Engineer: A methionine sits in a loop at this binding site on a bacterial DUF7768 domain-containing protein. The target sequence is: MKRPLAYITAAWSGDHAADTKQAAQYCRAVYEAGFSPICPCLYLPLFLNGAIPEEHKSGIDMSRDLLRRAHVVVVCGDGMNEDMKNDITIAGRLNITATTLNGILTVKTQGQEKDHASPKEPHRTDL

The starting minibinder, 63 residues long, is: SALQELADMAARVAESGDPKLLRDFSKAVSKVVASESDLEKAFEIFKTFFDGVQEALRRRRRQ

Predicted starting complex, target first:
């Protein structure tokens, strides 16, 4: 069974060690909810040098490419910055559901198209 | 108003639990957040509406 993809967005602090630890915690929560987490800040710094302007731009572009492929966007943490707002805006334009960690199980039913692809059909009752 | 429309949509989602209405609601919340220049207010709008709907949906399922 294919896990739906969840893009994690948060107001990252800029302290890479702290952000990596926080990102791993969000990824774990998303995994436990039955989603495959996408969290570029966890791994892009391993091979991109953000001090090089072209590589910084490439990291932004790659993150947006991954967001476009996500089934949902999960808004994490206790605040919002411009990057999170941009991610939510992009999700809205692309009809990608944006939700919270609290709401992720409800969004899971939308991500599993087979189980409720026709909620008006009696497919739910073919037990 | 935009906020009143969100509240009406939230009520419909909470009453039905319809995944399609939840998607429409999420898009509507995203549009309001996108238009709000105050980031703290934008976050408050997003969290208030989503946490409220999710709590109502959880309550509905326990019944």
């Amino acid at each position: 069974m294919k896990r739906p993809l969840a893009y994690i967005t948060a107001a990252w602090s800029g302290d890479h060690a702290a952000d990596t630890k926080q990102a791993a915690q969000y990824c774990r929560a998303v995994y436990e909810a039955g989603f495959s987490p996408i969290c570029p800040c966890l791994y892009l710094p391993l091979f991109l040098n953000g001090a090089i302007p072209e590589e910084h731009k490439s990291g932004i572009d790659m993150s947006r490419d991954l967001l476009r492929r996500a089934h949902v966007v999960v808004v994490c943490g206790d605040g919002m910055n411009e990057d999170m707002k941009n991610d939510i805006t992009i999700a809205g334009r692309l009809n990608i559901t944006a939700t919270t960690l609290n709401g992720i199980l409800t969004v899971k039913t939308q991500g599993q198209e087979k189980d409720h692809a026709s909620p008006k059909e009696p497919h739910r009752t073919d037990l | 108003s935009a906020l009143q429309e969100l509240a009406d949509m939230a009520a419909r989602v909470a009453e039905s639990g319809d995944p399609k209405l939840l998607r429409d609601f999420s898009k509507a919340v995203s549009k309001v957040v996108a238009s709000e220049s105050d980031l703290e207010k934008a976050f408050e709008i997003f969290k208030t509406f989503f946490d409220g709907v999710q709590e109502a949906l959880r309550r509905r399922r326990r019944q």

Analyst: That is the target's Met80, part of a surface covered by the binder's second and third helices. Every structure and binding verdict here comes from computation rather than experiment. Each design is compared with the incumbent, the best so far.

Engineer: Binder Arg61, on helix 3, grazes target Thr106 and Thr109. Is Arg61Ser an improvement?

Analyst: No, it's predicted to be on par, so arginine stays. Serine makes no lasting contact, suggesting those light touches contribute little.

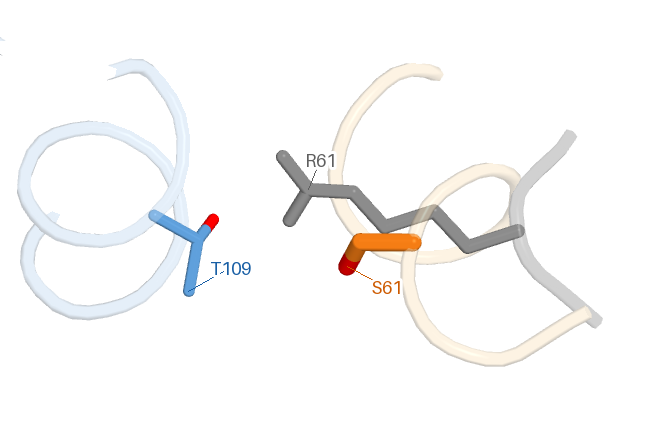
Arg61Ser near target Thr109, with the old side chain gray, the new one orange and the target blue. Only one of the repeated predictions is pictured each time, with dashes for its possible hydrogen bonds; the discussion ignores those that don't recur across predictions.

Engineer: Binder Phe43, on helix 3, rests against the target loop at Asp78, Gly79 and Met80. Any binding benefit from Phe43Val?

Analyst: None. It's a large predicted liability, with no reliable docking arrangement. Valine is probably too short to cover the loop as the ring does.

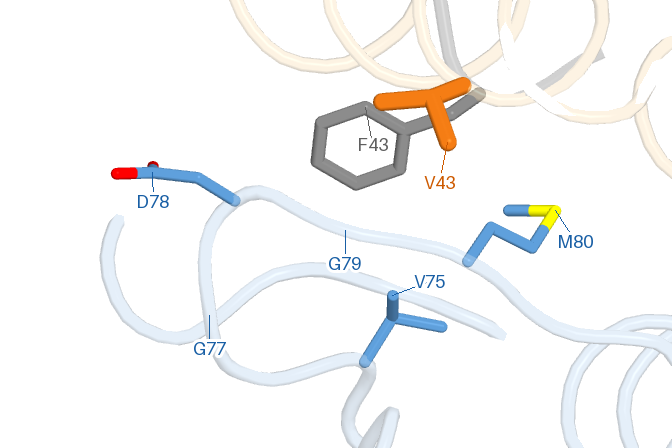
Phe43Val with target Asp78, Gly79 and Met80.

Engineer: Binder Gln54, on helix 3, touches target Gly103 and hydrogen-bonds to Thr106. Does Gln54Phe hurt or help?

Analyst: It helps in the prediction and joins the incumbent. The ring contacts target Thr99, Gly103, Thr106 and Val107. Glycine leaves room while its neighbours offer methyl groups, so burying this patch probably outweighs the lost hydrogen bond.

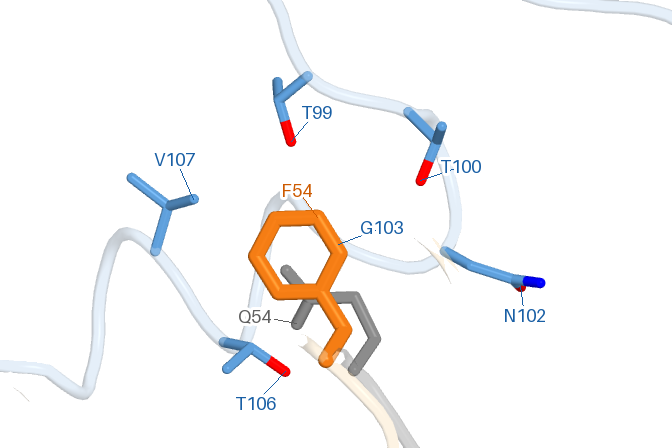
Gln54Phe with target Thr99, Gly103, Thr106 and Val107.

Engineer: Gly17, in a binder loop, brushes target Gln110. Does Gly17Tyr weaken or strengthen the association?

Analyst: It weakens the modelled association, although tyrosine lies against Gln110. The contacts don't explain this; perhaps the loop needs glycine's backbone freedom.

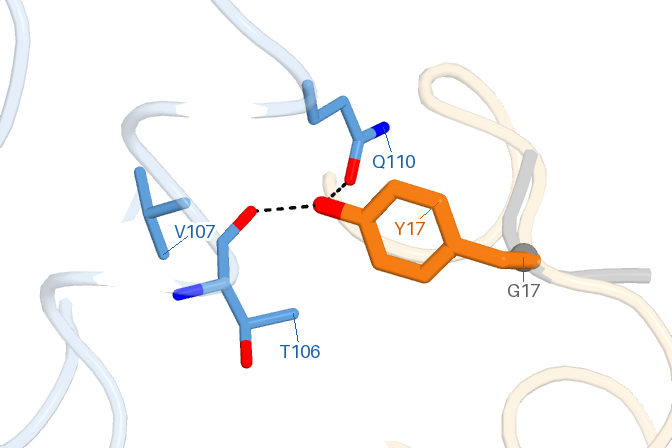
Gly17Tyr with target Thr106, Val107 and Gln110.

Engineer: Binder Phe46, on helix 3, contacts target Val75, Ile88, Ala98, Thr99 and Thr100. Is Phe46Leu an improvement?

Analyst: No, predicted binding is level, and phenylalanine stays. Leucine keeps only Val75 and Ile88, and binder Ser30 loses Ile88. However, binder Phe43 gains target Met84 and binder Phe50 gains target Thr100, which may compensate.

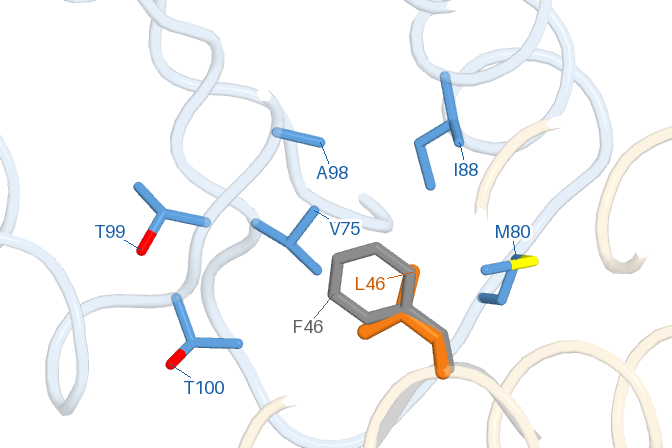
Phe46Leu with target Val75, Ile88 and Ala98 through Thr100.

Engineer: Binder Ser30, on helix 2, sits against target Ile88. Any benefit from Ser30Ala?

Analyst: No benefit and no harm are predicted, so serine stays. Alanine touches the same isoleucine, suggesting the hydroxyl is dispensable.

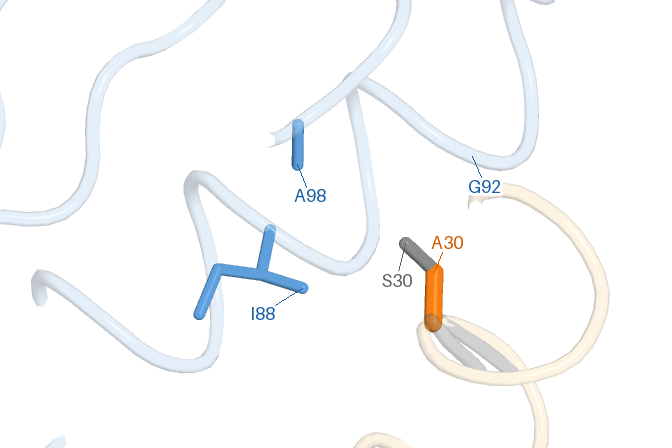
Ser30Ala with target Ile88, Gly92 and Ala98.

Engineer: Binder Asp51, on helix 3, only skims target Thr100 and Asn102. Say whether Asp51His hurts or helps.

Analyst: It hurts predicted binding badly. Histidine finds no stable contact. Such faint contacts hardly explain the size of the loss, though a small carboxylate may suit these polar neighbours better than a ring.

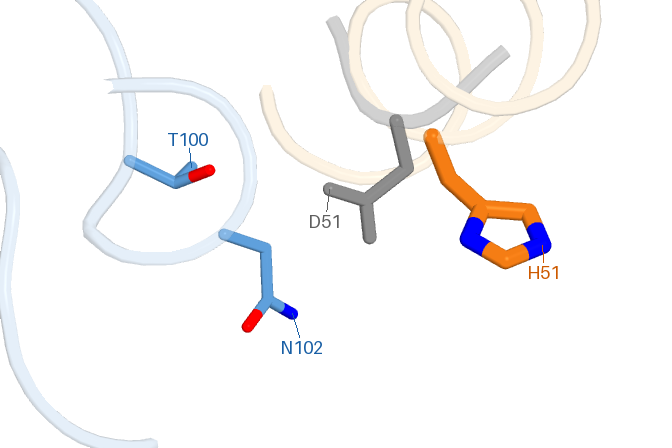
Asp51His with target Thr100 and Asn102.

Engineer: In the incumbent, binder Arg61 lightly touches target Thr109 and Gln110. Does Arg61His weaken or strengthen the association?

Analyst: Neither, as modelled, so it isn't kept. Histidine rests on Thr109 and hydrogen-bonds to Gln110, while binder Pro19 reaches target Lys114. Polar contacts at the edge may gain little over contact with water.

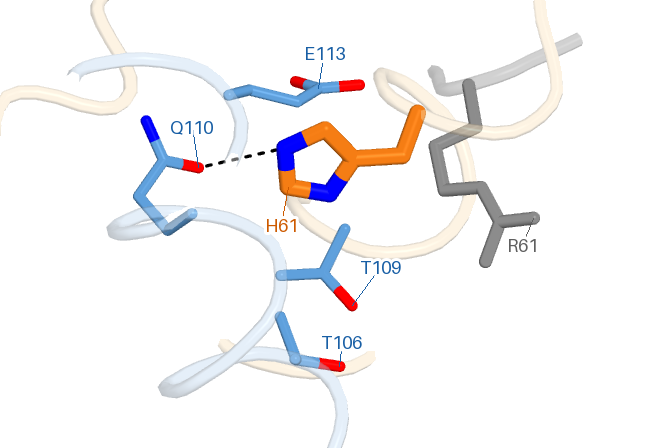
Arg61His with target Thr109, Gln110 and Glu113.

Engineer: Binder Val33, on helix 2, leans on target Met80. Is Val33Ile an improvement?

Analyst: Yes, a predicted improvement, and it carries forward. Isoleucine meets target Lys85 instead, and binder Leu22 gains target Gln110. The extra carbon plausibly helps it reach the nonpolar stem of the lysine.

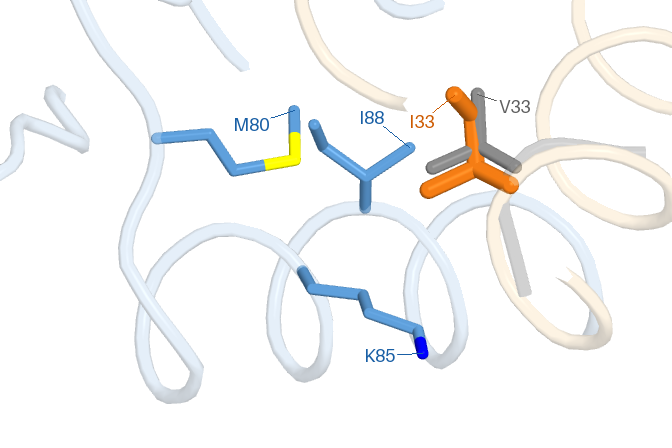
Val33Ile with target Met80, Lys85 and Ile88.

Engineer: Binder Phe43 still covers target Asp78, Gly79 and Met80. Any benefit from Phe43Leu?

Analyst: None. Computed binding is far worse. Leucine keeps Gly79 and Met80 but loses Asp78, and binder Leu22 leaves target Gln110. A new salt bridge from binder Lys47 to Asp78 doesn't rescue it. Together with valine, this suggests the loop needs a broad, flat ring, beyond simple hydrophobicity.

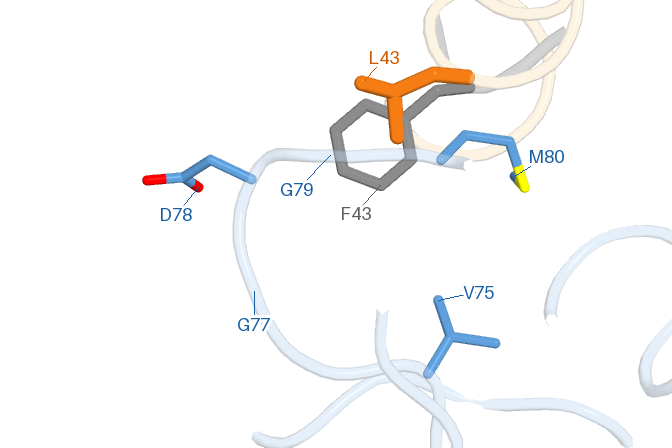
Phe43Leu with target Asp78, Gly79 and Met80.

Engineer: Binder Phe50, on helix 3, presses on Ala98 in a target loop. Does Phe50Met hurt or help?

Analyst: It helps, by prediction, and becomes the incumbent. Methionine only grazes Ala98, and binder Pro19 and Leu22 lose target Gln110. But binder Asp51 and Arg58 gain hydrogen bonds to target Thr100 and Thr106, respectively. A slimmer, flexible side chain may let the helix settle better.

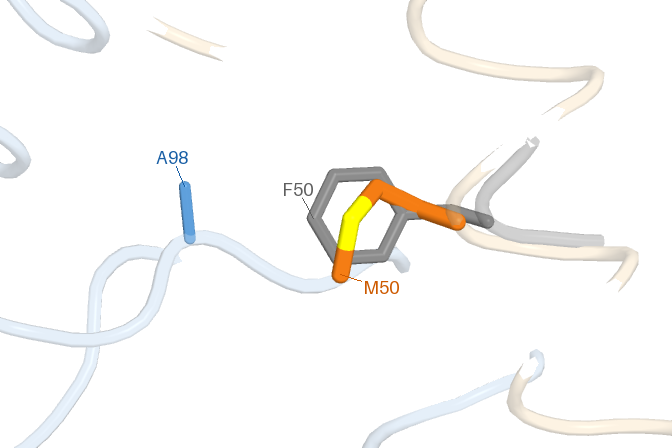
Phe50Met with target Ala98.

Engineer: Given that faint contact with target Ala98, does Met50Arg weaken or strengthen the association?

Analyst: It weakens the predicted association sharply. Arginine hydrogen-bonds to the Ala98 backbone and touches target Thr99. Meanwhile, binder Gly17 and Lys27 lose hydrogen bonds to target Gln110 and Gly92, and binder Ile33 shifts from target Lys85 to Ile88. Accommodating a long, charged side chain probably disturbs the wider fit.

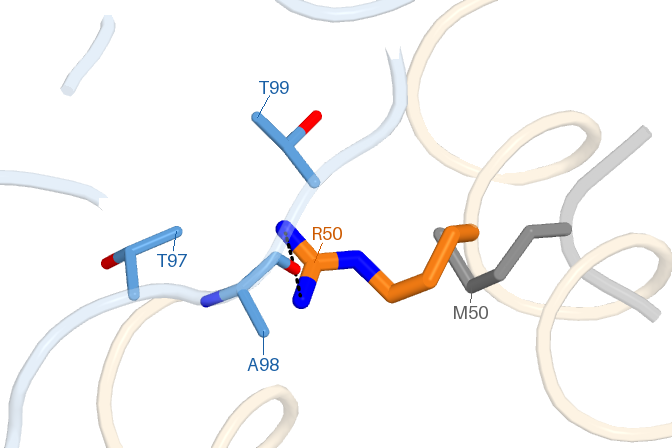
Met50Arg with target Thr97, Ala98 and Thr99.

Engineer: Binder Glu55, on helix 3, has no regular target partner. Is Glu55Gln an improvement?

Analyst: No, it's computed to be on par and isn't kept. Binder Pro19 regains target Gln110, but the new glutamine has no partner either, so this charge seems unimportant.

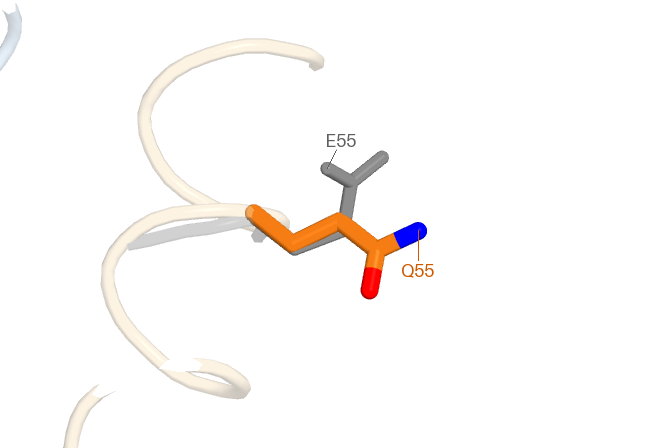
Glu55Gln, with no target residue close enough to draw.

Engineer: Binder Arg62, at the end of helix 3, also lacks a lasting contact. Any benefit from Arg62Ala?

Analyst: No expected benefit, no harm, and the incumbent stands. Alanine likewise stays clear, presumably lying outside the interface.

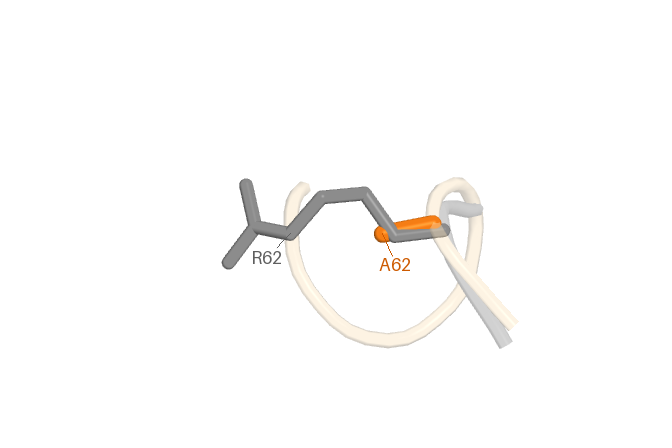
Arg62Ala, with no target residue in drawing range.

Engineer: Binder Ile33 touches target Lys85. On helix 3, Leu39 contacts target Asn81, Glu82 and Lys85, Ala42 brushes target Met80, and Asp51 hydrogen-bonds to target Thr100. Together, do Ile33Trp, Leu39Tyr, Ala42Met and Asp51Asn hurt or help?

Analyst: They hurt greatly in the prediction, leaving no trustworthy pose. Three larger side chains may crowd the region around target Met80 and Lys85, but the aspartate's charge goes too, so no single change can be blamed.

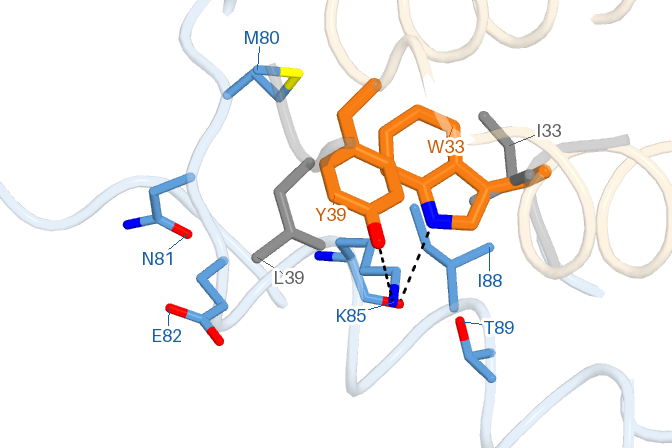
Leu39Tyr and Ile33Trp with target Met80, Asn81, Glu82 and Lys85.

Engineer: Binder Ser16, on helix 1, makes no persistent target contact. Does Ser16Thr weaken or strengthen the association?

Analyst: Neither is predicted, and serine stays. Binder Pro19 picks up target Gln110, but threonine itself seems too distant to matter.

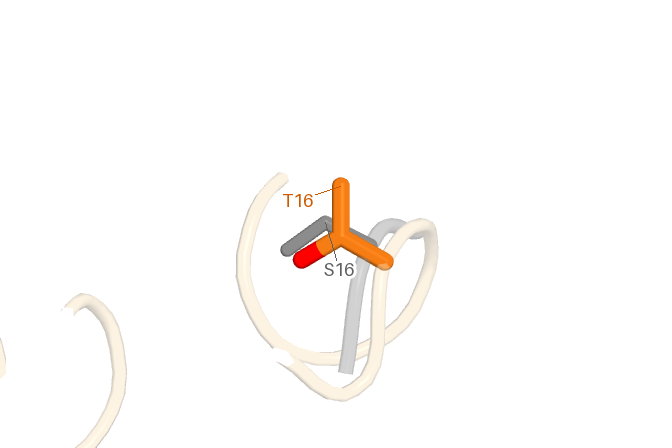
Ser16Thr, with no target residue near enough to show.

Engineer: Binder Lys27, on helix 2, hydrogen-bonds to target Asn95 and the Gly92 backbone. Binder Ile33 meets target Lys85, Phe54 covers the patch around target Gly103, and Leu57 touches target Thr106. Is combining Lys27Met, Ile33Gln, Phe54Leu and Leu57Tyr an improvement?

Analyst: No, it's a large predicted step backward, and the binder can't be placed with confidence. Losing lysine's hydrogen-bonding group while altering nonpolar packing on both helices could explain it, but the effects can't be separated.

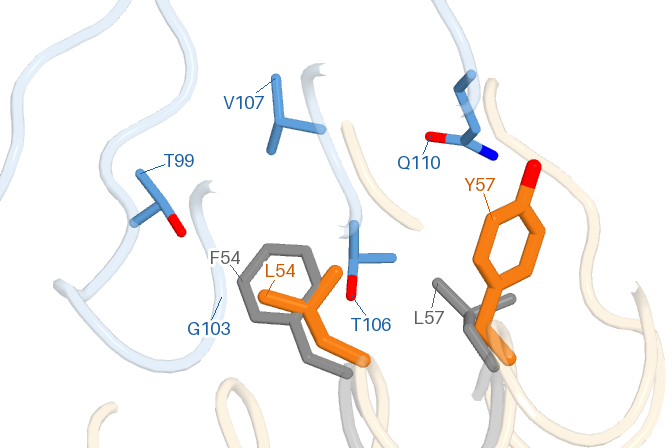
Phe54Leu and Leu57Tyr overlaid on the earlier pose, with target Gly103, Thr106 and Val107.

Engineer: Binder Ser30 touches target Ile88, and binder Arg61 now forms a salt bridge with target Glu113. Glu40 and Arg62, on binder helix 3, have no steady partners. Any benefit from Ser30Ala, Glu40Gly, Arg61Ala and Arg62Ala together?

Analyst: Yes, a predicted benefit, and all four carry forward. Ala30 keeps Ile88, while the other three make no lasting contact. Binder Pro19 regains target Gln110, but the salt bridge disappears, as does binder Arg58's hydrogen bond to target Thr106. These contacts don't explain the gain. Ser30Ala and Arg62Ala are each neutral alone in earlier designs, and no one change can take the credit.

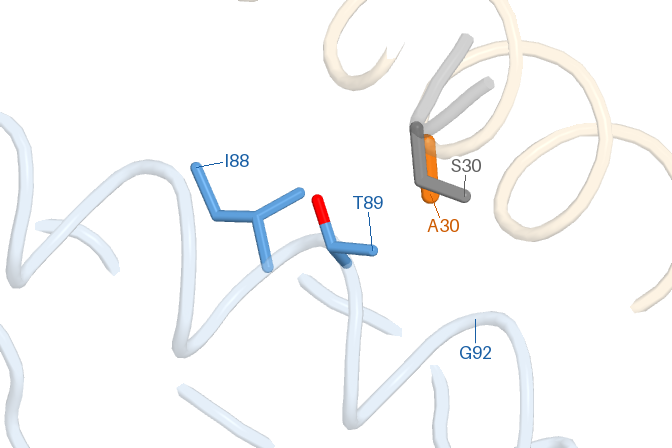
Ser30Ala with target Ile88, Thr89 and Gly92.

Engineer: Which design is best overall?

Analyst: That one, carrying Ser30Ala, Val33Ile, Glu40Gly, Phe50Met, Gln54Phe, Arg61Ala and Arg62Ala. It is predicted to bind far better than the start, with a confidently modelled interface. Its sequence is: SALQELADMAARVAESGDPKLLRDFSKAVAKVIASESDLGKAFEIFKTFMDGVFEALRRRAAQ

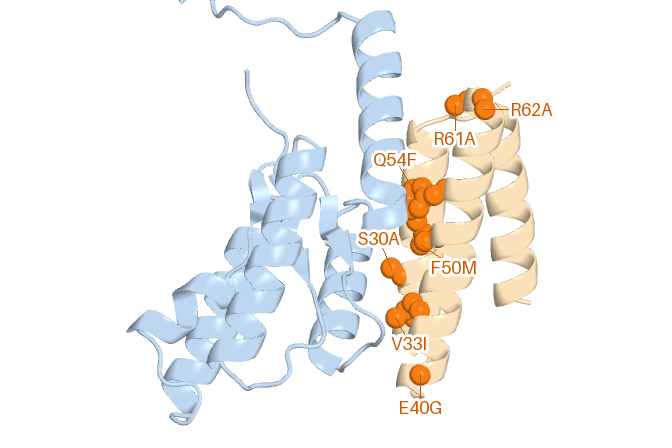
The final complex, with the target pale blue, the binder pale orange and the changed side chains as orange spheres.

Engineer: What does this target want from a binder?

Analyst: The predictions favor phenylalanine at binder position 43, over the target's Asp78 to Met80 loop, and at 54, over target Gly103 and its neighbours. Both rings cover a glycine, where the missing side chain leaves room for a flat face. Between them, binder position 46 accepts phenylalanine or leucine against target Val75 and Ile88, and 50 does best with flexible, uncharged methionine among the residues tried. Isoleucine is preferred to valine at 33, beside target Lys85, and either serine or alanine fits at 30.

The best model also keeps binder Leu39 against target Asn81, Glu82 and Lys85. Hydrogen bonds surround the packing, including binder Ser26 to target Ala98, Lys27 to target Gly92 and Asn95, Asp51 to target Thr100, and Arg58 to target Asn102.

On the binder, the predictions disfavor smaller aliphatic residues at 43, arginine at 50, histidine at 51 and tyrosine in place of Gly17. They also suggest caution about enlarging several side chains near target Met80 at once. The single changes tried at binder positions 16, 55, 61 and 62 leave expected binding about the same.